The target is a bacterial DUF4258 domain-containing protein.

Target sequence: MIKPEELRKLCTDDTIYLTQHYLLRMRERGIKYQDIKTVLLNGDIIEQYEDDTPFPSCLVMGLTISGKFLHVVCGIGNGLIHVITAYYPSLDKFEDDYKTRKGR

Starting nanobody (VHH), numbered sequentially along the chain: QWQLVESGGGLVQAGGSLRLSCTASGFTVSDNDMGWYRQTAGNEREWVAFIFGYGGTAYADSVKGRFTISRDNAKNTVYLQMNSLKPEDTAVYYCATKVSLGDDDGSWGQGTPVTVSS

In silico complex, binder last:
Amino acid sequence: MIKPEELRKLCTDDTIYLTQHYLLRMRERGIKYQDIKTVLLNGDIIEQYEDDTPFPSCLVMGLTISGKFLHVVCGIGNGLIHVITAYYPSLDKFEDDYKTRKGR
Amino acid sequence: QWQLVESGGGLVQAGGSLRLSCTASGFTVSDNDMGWYRQTAGNEREWVAFIFGYGGTAYADSVKGRFTISRDNAKNTVYLQMNSLKPEDTAVYYCATKVSLGDDDGSWGQGTPVTVSS
Repeated sequence: MIKPEELRKLCTDDTIYLTQHYLLRMRERGIKYQDIKTVLLNGDIIEQYEDDTPFPSCLVMGLTISGKFLHVVCGIGNGLIHVITAYYPSLDKFEDDYKTRKGR
Repeated sequence: QWQLVESGGGLVQAGGSLRLSCTASGFTVSDNDMGWYRQTAGNEREWVAFIFGYGGTAYADSVKGRFTISRDNAKNTVYLQMNSLKPEDTAVYYCATKVSLGDDDGSWGQGTPVTVSS
């Protein structure tokens, strides 16, 4: 289970890892690195994926600098935060609070 | 589109070795995190090994010390060196490119079967 203090300790430019594939997805979605970092630093962990591989991961929800809700999926391993994906949440899968999955 | 082709599977005696290959087309393996998974009949896929874009690796506990993941970026290929094979390693082995569970747009290969006889 990932704890918020673990995320805060590793939320630096030297310890946040994003793949080149994810960098391309950031461009396609208009999601800025600084918004991801802001969400990881200040957001709430709303789901835990204890069985995720290679490392356990979590879903963090927070606000971008411009005040939009952003979801960031990340894991902690090898001394890094591994950003797996980020997206603006949709009401297709989440309730109006953007924290509660529909059908739960 | 993104395609992955696994090869190198086969029948081997317990204690033996195999090297699996996964050649990618449509994308660059070093731009992505790459992994090996395996599946037996009637069971869910099990993660085996992972190589990250930055070159770090991770292994499932059941294969640590026996399996080594590596890549050759010039050939756009990921390898799984499997040593000290056990009958429990019998499975179909799949290569995959994604770490996001929501993206399944052909990021998996067709699989290569491995049978380890006792």

All structures and effects on binding described here are computed predictions rather than measurements.

Against the target, Asp31→His in the binder's CDR1 makes for an essentially unchanged binder in the prediction. Aspartate rests against target Gln20 and shares a backbone hydrogen bond with it, whereas histidine only grazes target Thr19. A new hydrogen bond from the backbone of binder Thr57 to target Asn78 may offset the loss. The starting design remains the reference, the best design so far and the basis of the next variant.

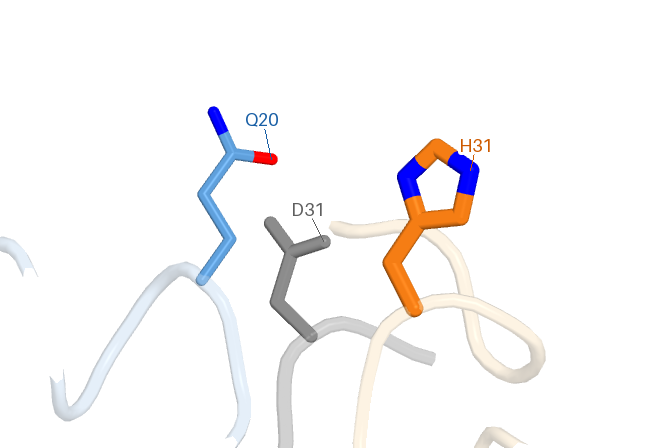
Asp31→His beside target Gln20, with the old side chain in gray, the new one in orange and the target in blue. Only one of the repeated predictions is pictured each time, with dashes for its possible hydrogen bonds; the text follows the consensus of the predictions, so the two can differ.

In the calculations, Leu101→Arg in CDR3 appears to boost binding. Leucine hardly reaches target Asp52, while arginine forms a salt bridge with it and packs against both it and target Tyr49. A long, positively charged side chain plausibly suits this pairing of an acid and an aromatic ring. The backbone bond from binder Thr57 to target Asn78 also appears. This variant becomes the reference.

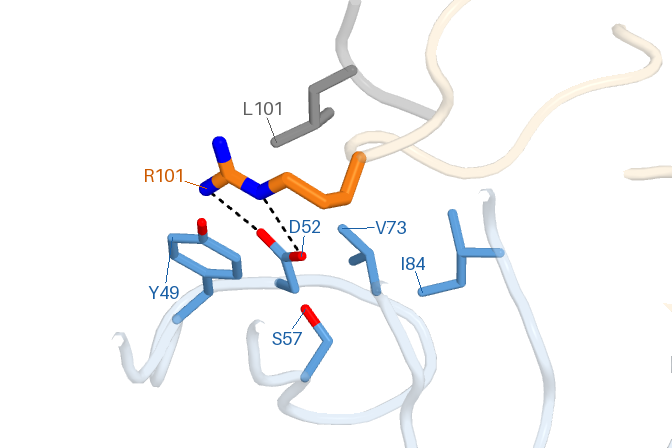
Leu101→Arg among target Tyr49, Asp52, Ser57, Val73 and Ile84.

In the computational screen, Arg101→Val/Asp103→Ile is predicted to weaken binding. Valine only brushes target Tyr49 and Asp52. Isoleucine still touches target Thr85 but lacks the aspartate's hydrogen bond to it and its salt bridges with target Arg25 and Arg29. Both substitutions remove charge pairs, so the cost cannot be assigned to either alone.

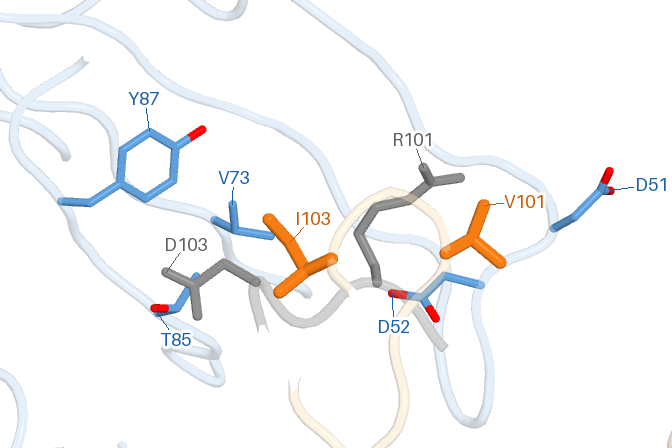
Arg101→Val/Asp103→Ile near target Asp52, Val73 and Thr85, with the old binder laid onto the new pose.

The model indicates that Asp33→Gly greatly weakens the interface. In the reference, this CDR1 aspartate hydrogen-bonds to target Tyr17 and lies against it and target Thr19. The variant cannot be placed reliably on the target. Glycine removes the side chain and adds backbone flexibility, and either could be responsible.

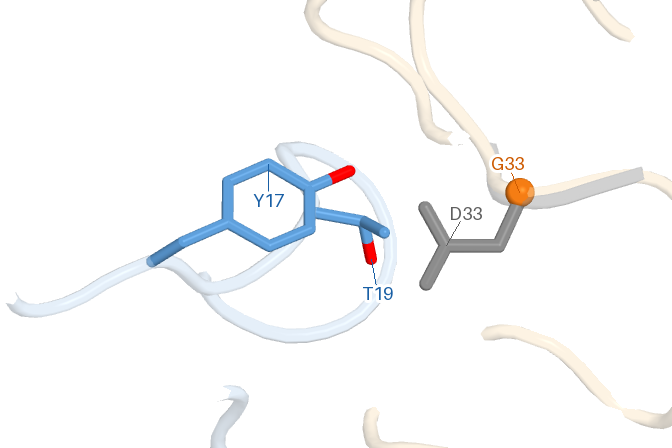
Asp33→Gly laid onto the reference pose, beside target Tyr17 and Thr19.

When Tyr54→Ala is modeled, the complex is strongly destabilized. This CDR2 tyrosine packs against target Tyr17, Leu80 and His82 and hydrogen-bonds to target Asn78 and His82. No dependable pose emerges for the variant, but a methyl group presumably replaces neither the broad ring nor its hydroxyl.

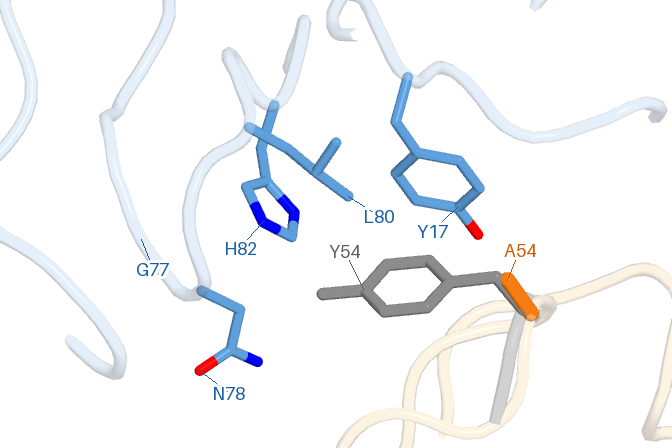
Tyr54→Ala laid onto the reference pose, with target Tyr17, Asn78, Leu80 and His82.

Phe52→Tyr/Arg101→Tyr makes for a far worse predicted binder. In the reference, binder Phe52 sits against target Pro54, Phe55 and His82, where an added hydroxyl may fit poorly. Tyrosine at binder position 101 also cannot form the salt bridge with target Asp52. The variant's pose is uncertain, and the two effects cannot be separated.

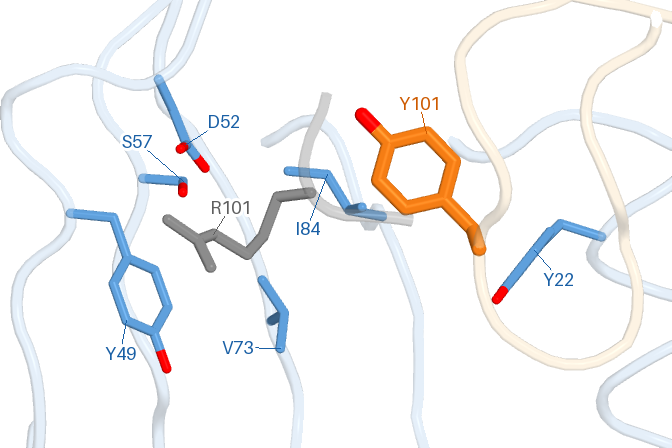
Arg101→Tyr laid onto the reference pose, near target Tyr22, Tyr49 and Asp52.

According to the calculations, Arg101→Lys appears to compromise binding. Lysine keeps the positive charge and the packing against target Tyr49 and Asp52, but loses the salt bridge. Elsewhere, binder Ser100 gains contact with target Ile84, and binder Asp103 loses its hydrogen bond to target Thr85. Charge alone seems insufficient, perhaps because arginine's longer reach and flat guanidinium group engage the carboxylate better.

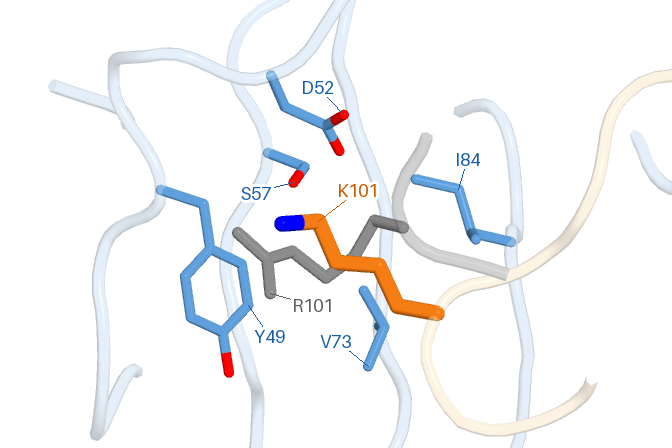
Arg101→Lys among target Tyr49, Asp52, Ser57, Val73 and Ile84.

In the screen, Asp33→Asn/Phe50→Leu is predicted to weaken binding. Asparagine, although similar in size to aspartate, loses the hydrogen bond to target Tyr17 and retains only marginal contact there. Leucine meets target Pro54 as phenylalanine does. Binder Tyr54, Arg101 and Asp103 also shed contacts, while binder Asp105 reaches target Arg25. The local changes point toward position 33 without isolating it.

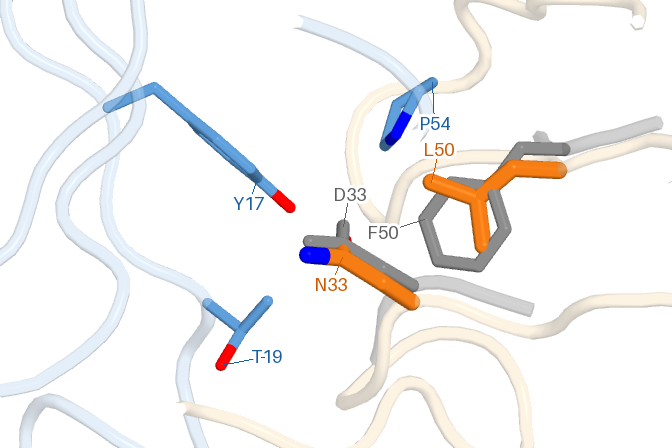
Asp33→Asn/Phe50→Leu with target Tyr17, Thr19 and Pro54.

The model suggests that Ser100→Tyr leaves the interface about as strong as before. Serine lightly touches target Asp52 and Thr53, while tyrosine packs against target Tyr22, Pro54 and Ile84. The hydrogen bond from binder Asp103 to target Thr85 disappears, possibly canceling any benefit of the added surface. The reference keeps serine.

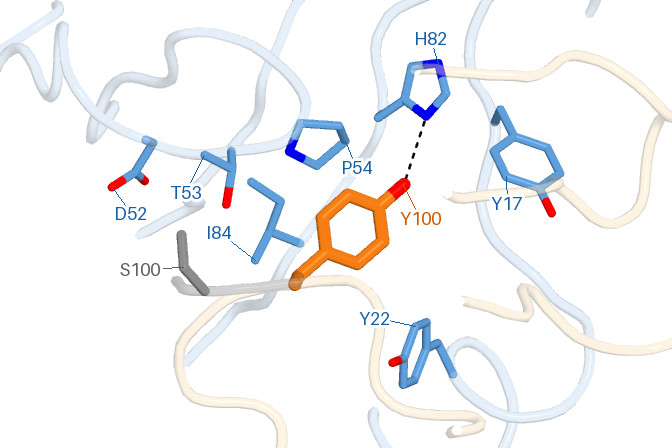
Ser100→Tyr among target Tyr22, Asp52, Thr53, Pro54 and Ile84.

When Lys98→Glu is modeled, the complex is destabilized. The CDR3 lysine scarcely meets the target, whereas glutamate hydrogen-bonds to target Thr19, packs against target Thr19, His21 and Tyr22, and adds a backbone bond to the last. However, binder Asp31 and Arg101 lose packing against target Gln20 and Asp52, respectively, and binder Asp103 loses its bond to target Thr85. The new contacts seem to come at the expense of more useful ones.

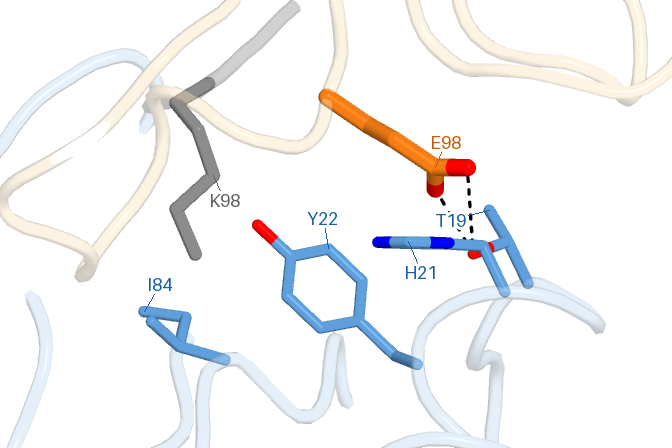
Lys98→Glu with target Thr19, His21, Tyr22 and Ile84.

Asp31→His, now on the reference carrying Arg101, makes for a binder of much the same predicted strength. Histidine preserves the packing against target Gln20, hydrogen-bonds to it and makes a backbone bond with target His21. The contacts do not explain why these additions bring no gain, and the aspartate stays.

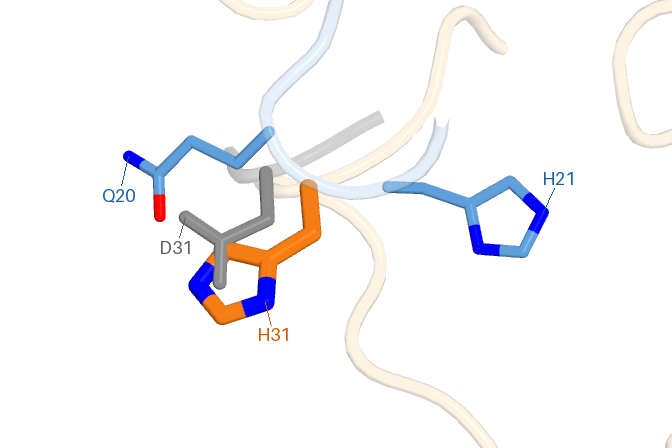
Asp31→His beside target Gln20 and His21.

As computed, Phe50→Val/Asp103→Gly appears to boost binding. Valine maintains contact with target Pro54. Glycine gives up the aspartate's interactions with target Arg25, Arg29 and Thr85 and makes no lasting contact of its own, while binder Ser100 comes against target Ile84. The contacts do not readily explain the gain. A more flexible CDR3 or less bulk at position 50 might let the binder settle better, but neither is tested alone. Both substitutions enter the reference.

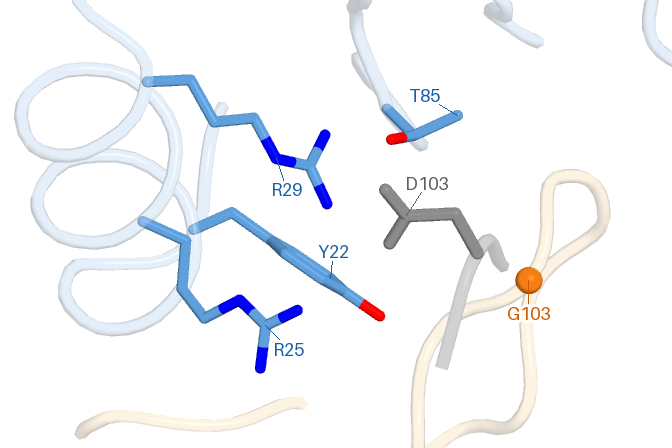
Asp103→Gly with target Tyr22, Arg25, Arg29 and Thr85.

Tyr54→Glu is predicted to weaken binding severely. The tyrosine spans target Tyr17, Asn78, Leu80 and His82, and with glutamate the model finds no trustworthy arrangement of the complex. Glutamate can accept hydrogen bonds, but a flexible, charged chain is probably a poor substitute for a ring against aromatic and aliphatic neighbors.

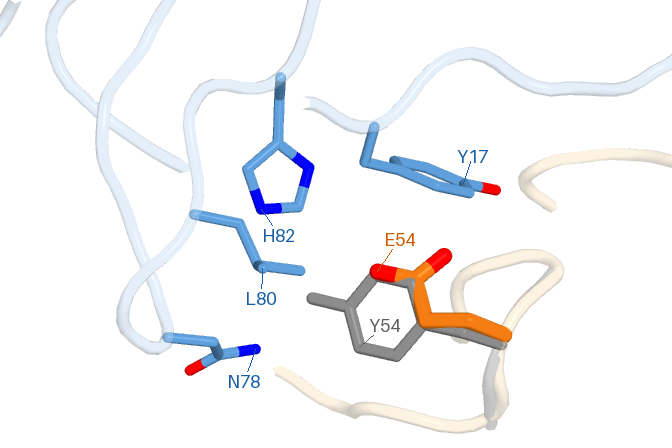
Tyr54→Glu laid onto the reference pose, with target Tyr17, Asn78, Leu80 and His82.

The model indicates that Val50→Phe/Arg101→Leu greatly weakens the interface. Phenylalanine still touches target Pro54, but leucine leaves the arginine's site at target Tyr49 and Asp52 for target Tyr22, Arg25, Met26 and Arg29, suggesting a rearranged CDR3. Binder Lys98 gains a hydrogen bond to the backbone of target Thr53, and binder Asp31 loses its backbone bond with target His21. The result agrees with the earlier preference for arginine, although position 50 may contribute.

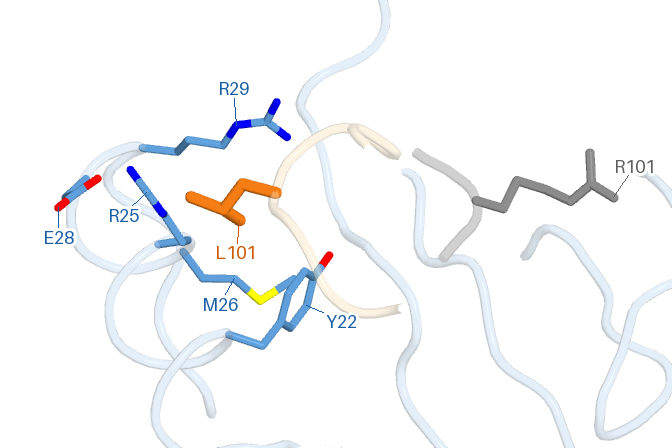
Arg101→Leu near target Tyr22, Arg25, Met26 and Arg29, with the old binder laid onto the new pose.

When Asn32→His is modeled, the complex is stabilized. This CDR1 asparagine only skims target Thr19 and His21, while histidine packs against target His21, probably because its ring offers a broader surface. Binder Ser100 gains a hydrogen bond to the backbone of target Thr53, and binder Tyr54 loses its bond to target His82. The variant becomes the reference.

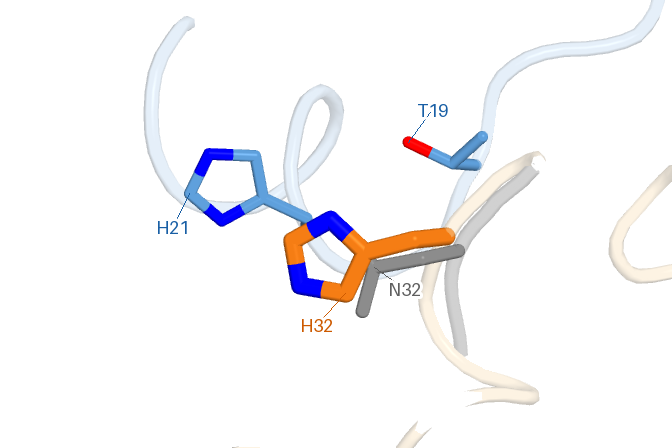
Asn32→His beside target Thr19 and His21.

Against the target, Tyr54→His makes for a worse predicted binder. The smaller ring still lies against target Tyr17 and Leu80 but loses the packing with target His82 and the hydrogen bond to target Asn78. Binder Ser100 also loses its bond to target Thr53. Partial aromatic contact may explain why histidine costs less than alanine or glutamate.

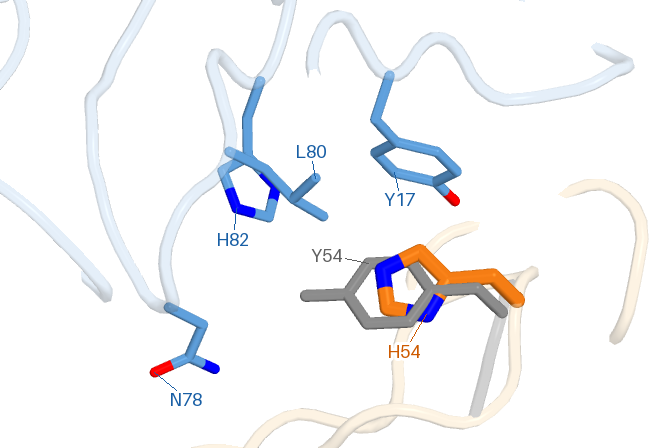
Tyr54→His with target Tyr17, Asn78, Leu80 and His82.

In the calculations, Tyr54→Ile appears to compromise binding severely. Of the tyrosine's partners, isoleucine retains only target Tyr17. Binder Ser100 again loses its bond to target Thr53, and binder Arg101 no longer packs against target Asp52. Hydrophobicity alone seems inadequate at a site that favors a long, flat side chain with a polar tip.

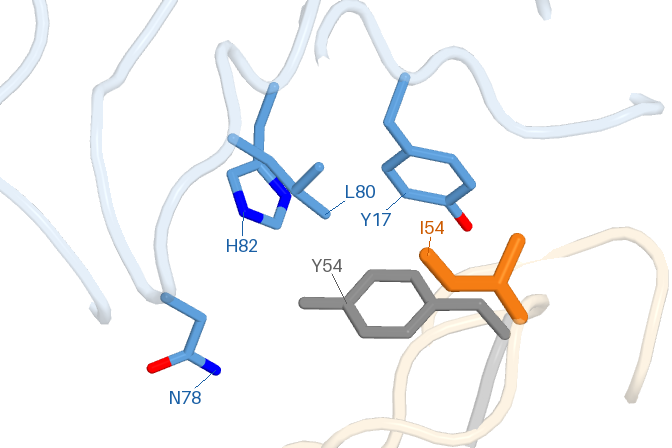
Tyr54→Ile with target Tyr17, Asn78, Leu80 and His82.

The best design of the series carries Asn32→His/Phe50→Val/Leu101→Arg/Asp103→Gly. It is predicted to bind far better than the starting nanobody, and its interface is modeled with confidence.

Final sequence: QWQLVESGGGLVQAGGSLRLSCTASGFTVSDHDMGWYRQTAGNEREWVAVIFGYGGTAYADSVKGRFTISRDNAKNTVYLQMNSLKPEDTAVYYCATKVSRGGDDGSWGQGTPVTVSS

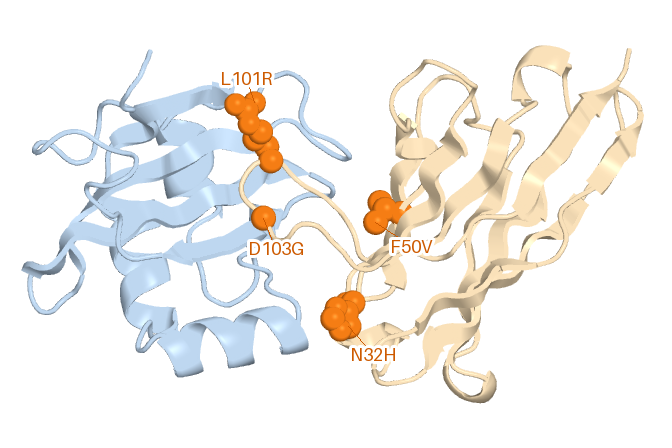
The whole final complex, with the target in pale blue, the binder in pale orange and the side chains that differ from the start as orange spheres.

The predictions favor a binder that covers target Tyr17 and its neighbors with aromatic rings and well-placed hydrogen bonds. Binder position 54 calls for tyrosine, which reaches target Tyr17, Asn78, Leu80 and His82, and position 33 does best as aspartate bonded to target Tyr17. Binder Trp47, Val50, Phe52 and Ala58 supply nonpolar contact along the target loop from Thr53 to Phe55, although their separate contributions are untested. At binder position 32, histidine against target His21 is preferred to asparagine.

In CDR3, the predictions favor arginine at position 101, beside target Tyr49 and Asp52. Its link to that aspartate is a salt bridge in earlier models and a backbone hydrogen bond in the final one, so shape may matter along with charge. Glycine serves at position 103 when paired with Val50, and in the final complex binder Asp104 engages target Tyr22 and Arg25.

The substitutions to avoid are small, acidic or aliphatic residues at binder position 54 and, less severely, histidine there, along with glycine at 33, glutamate at 98, and leucine or lysine at 101. Extra contacts from His31 or Tyr100 in the binder bring no predicted advantage.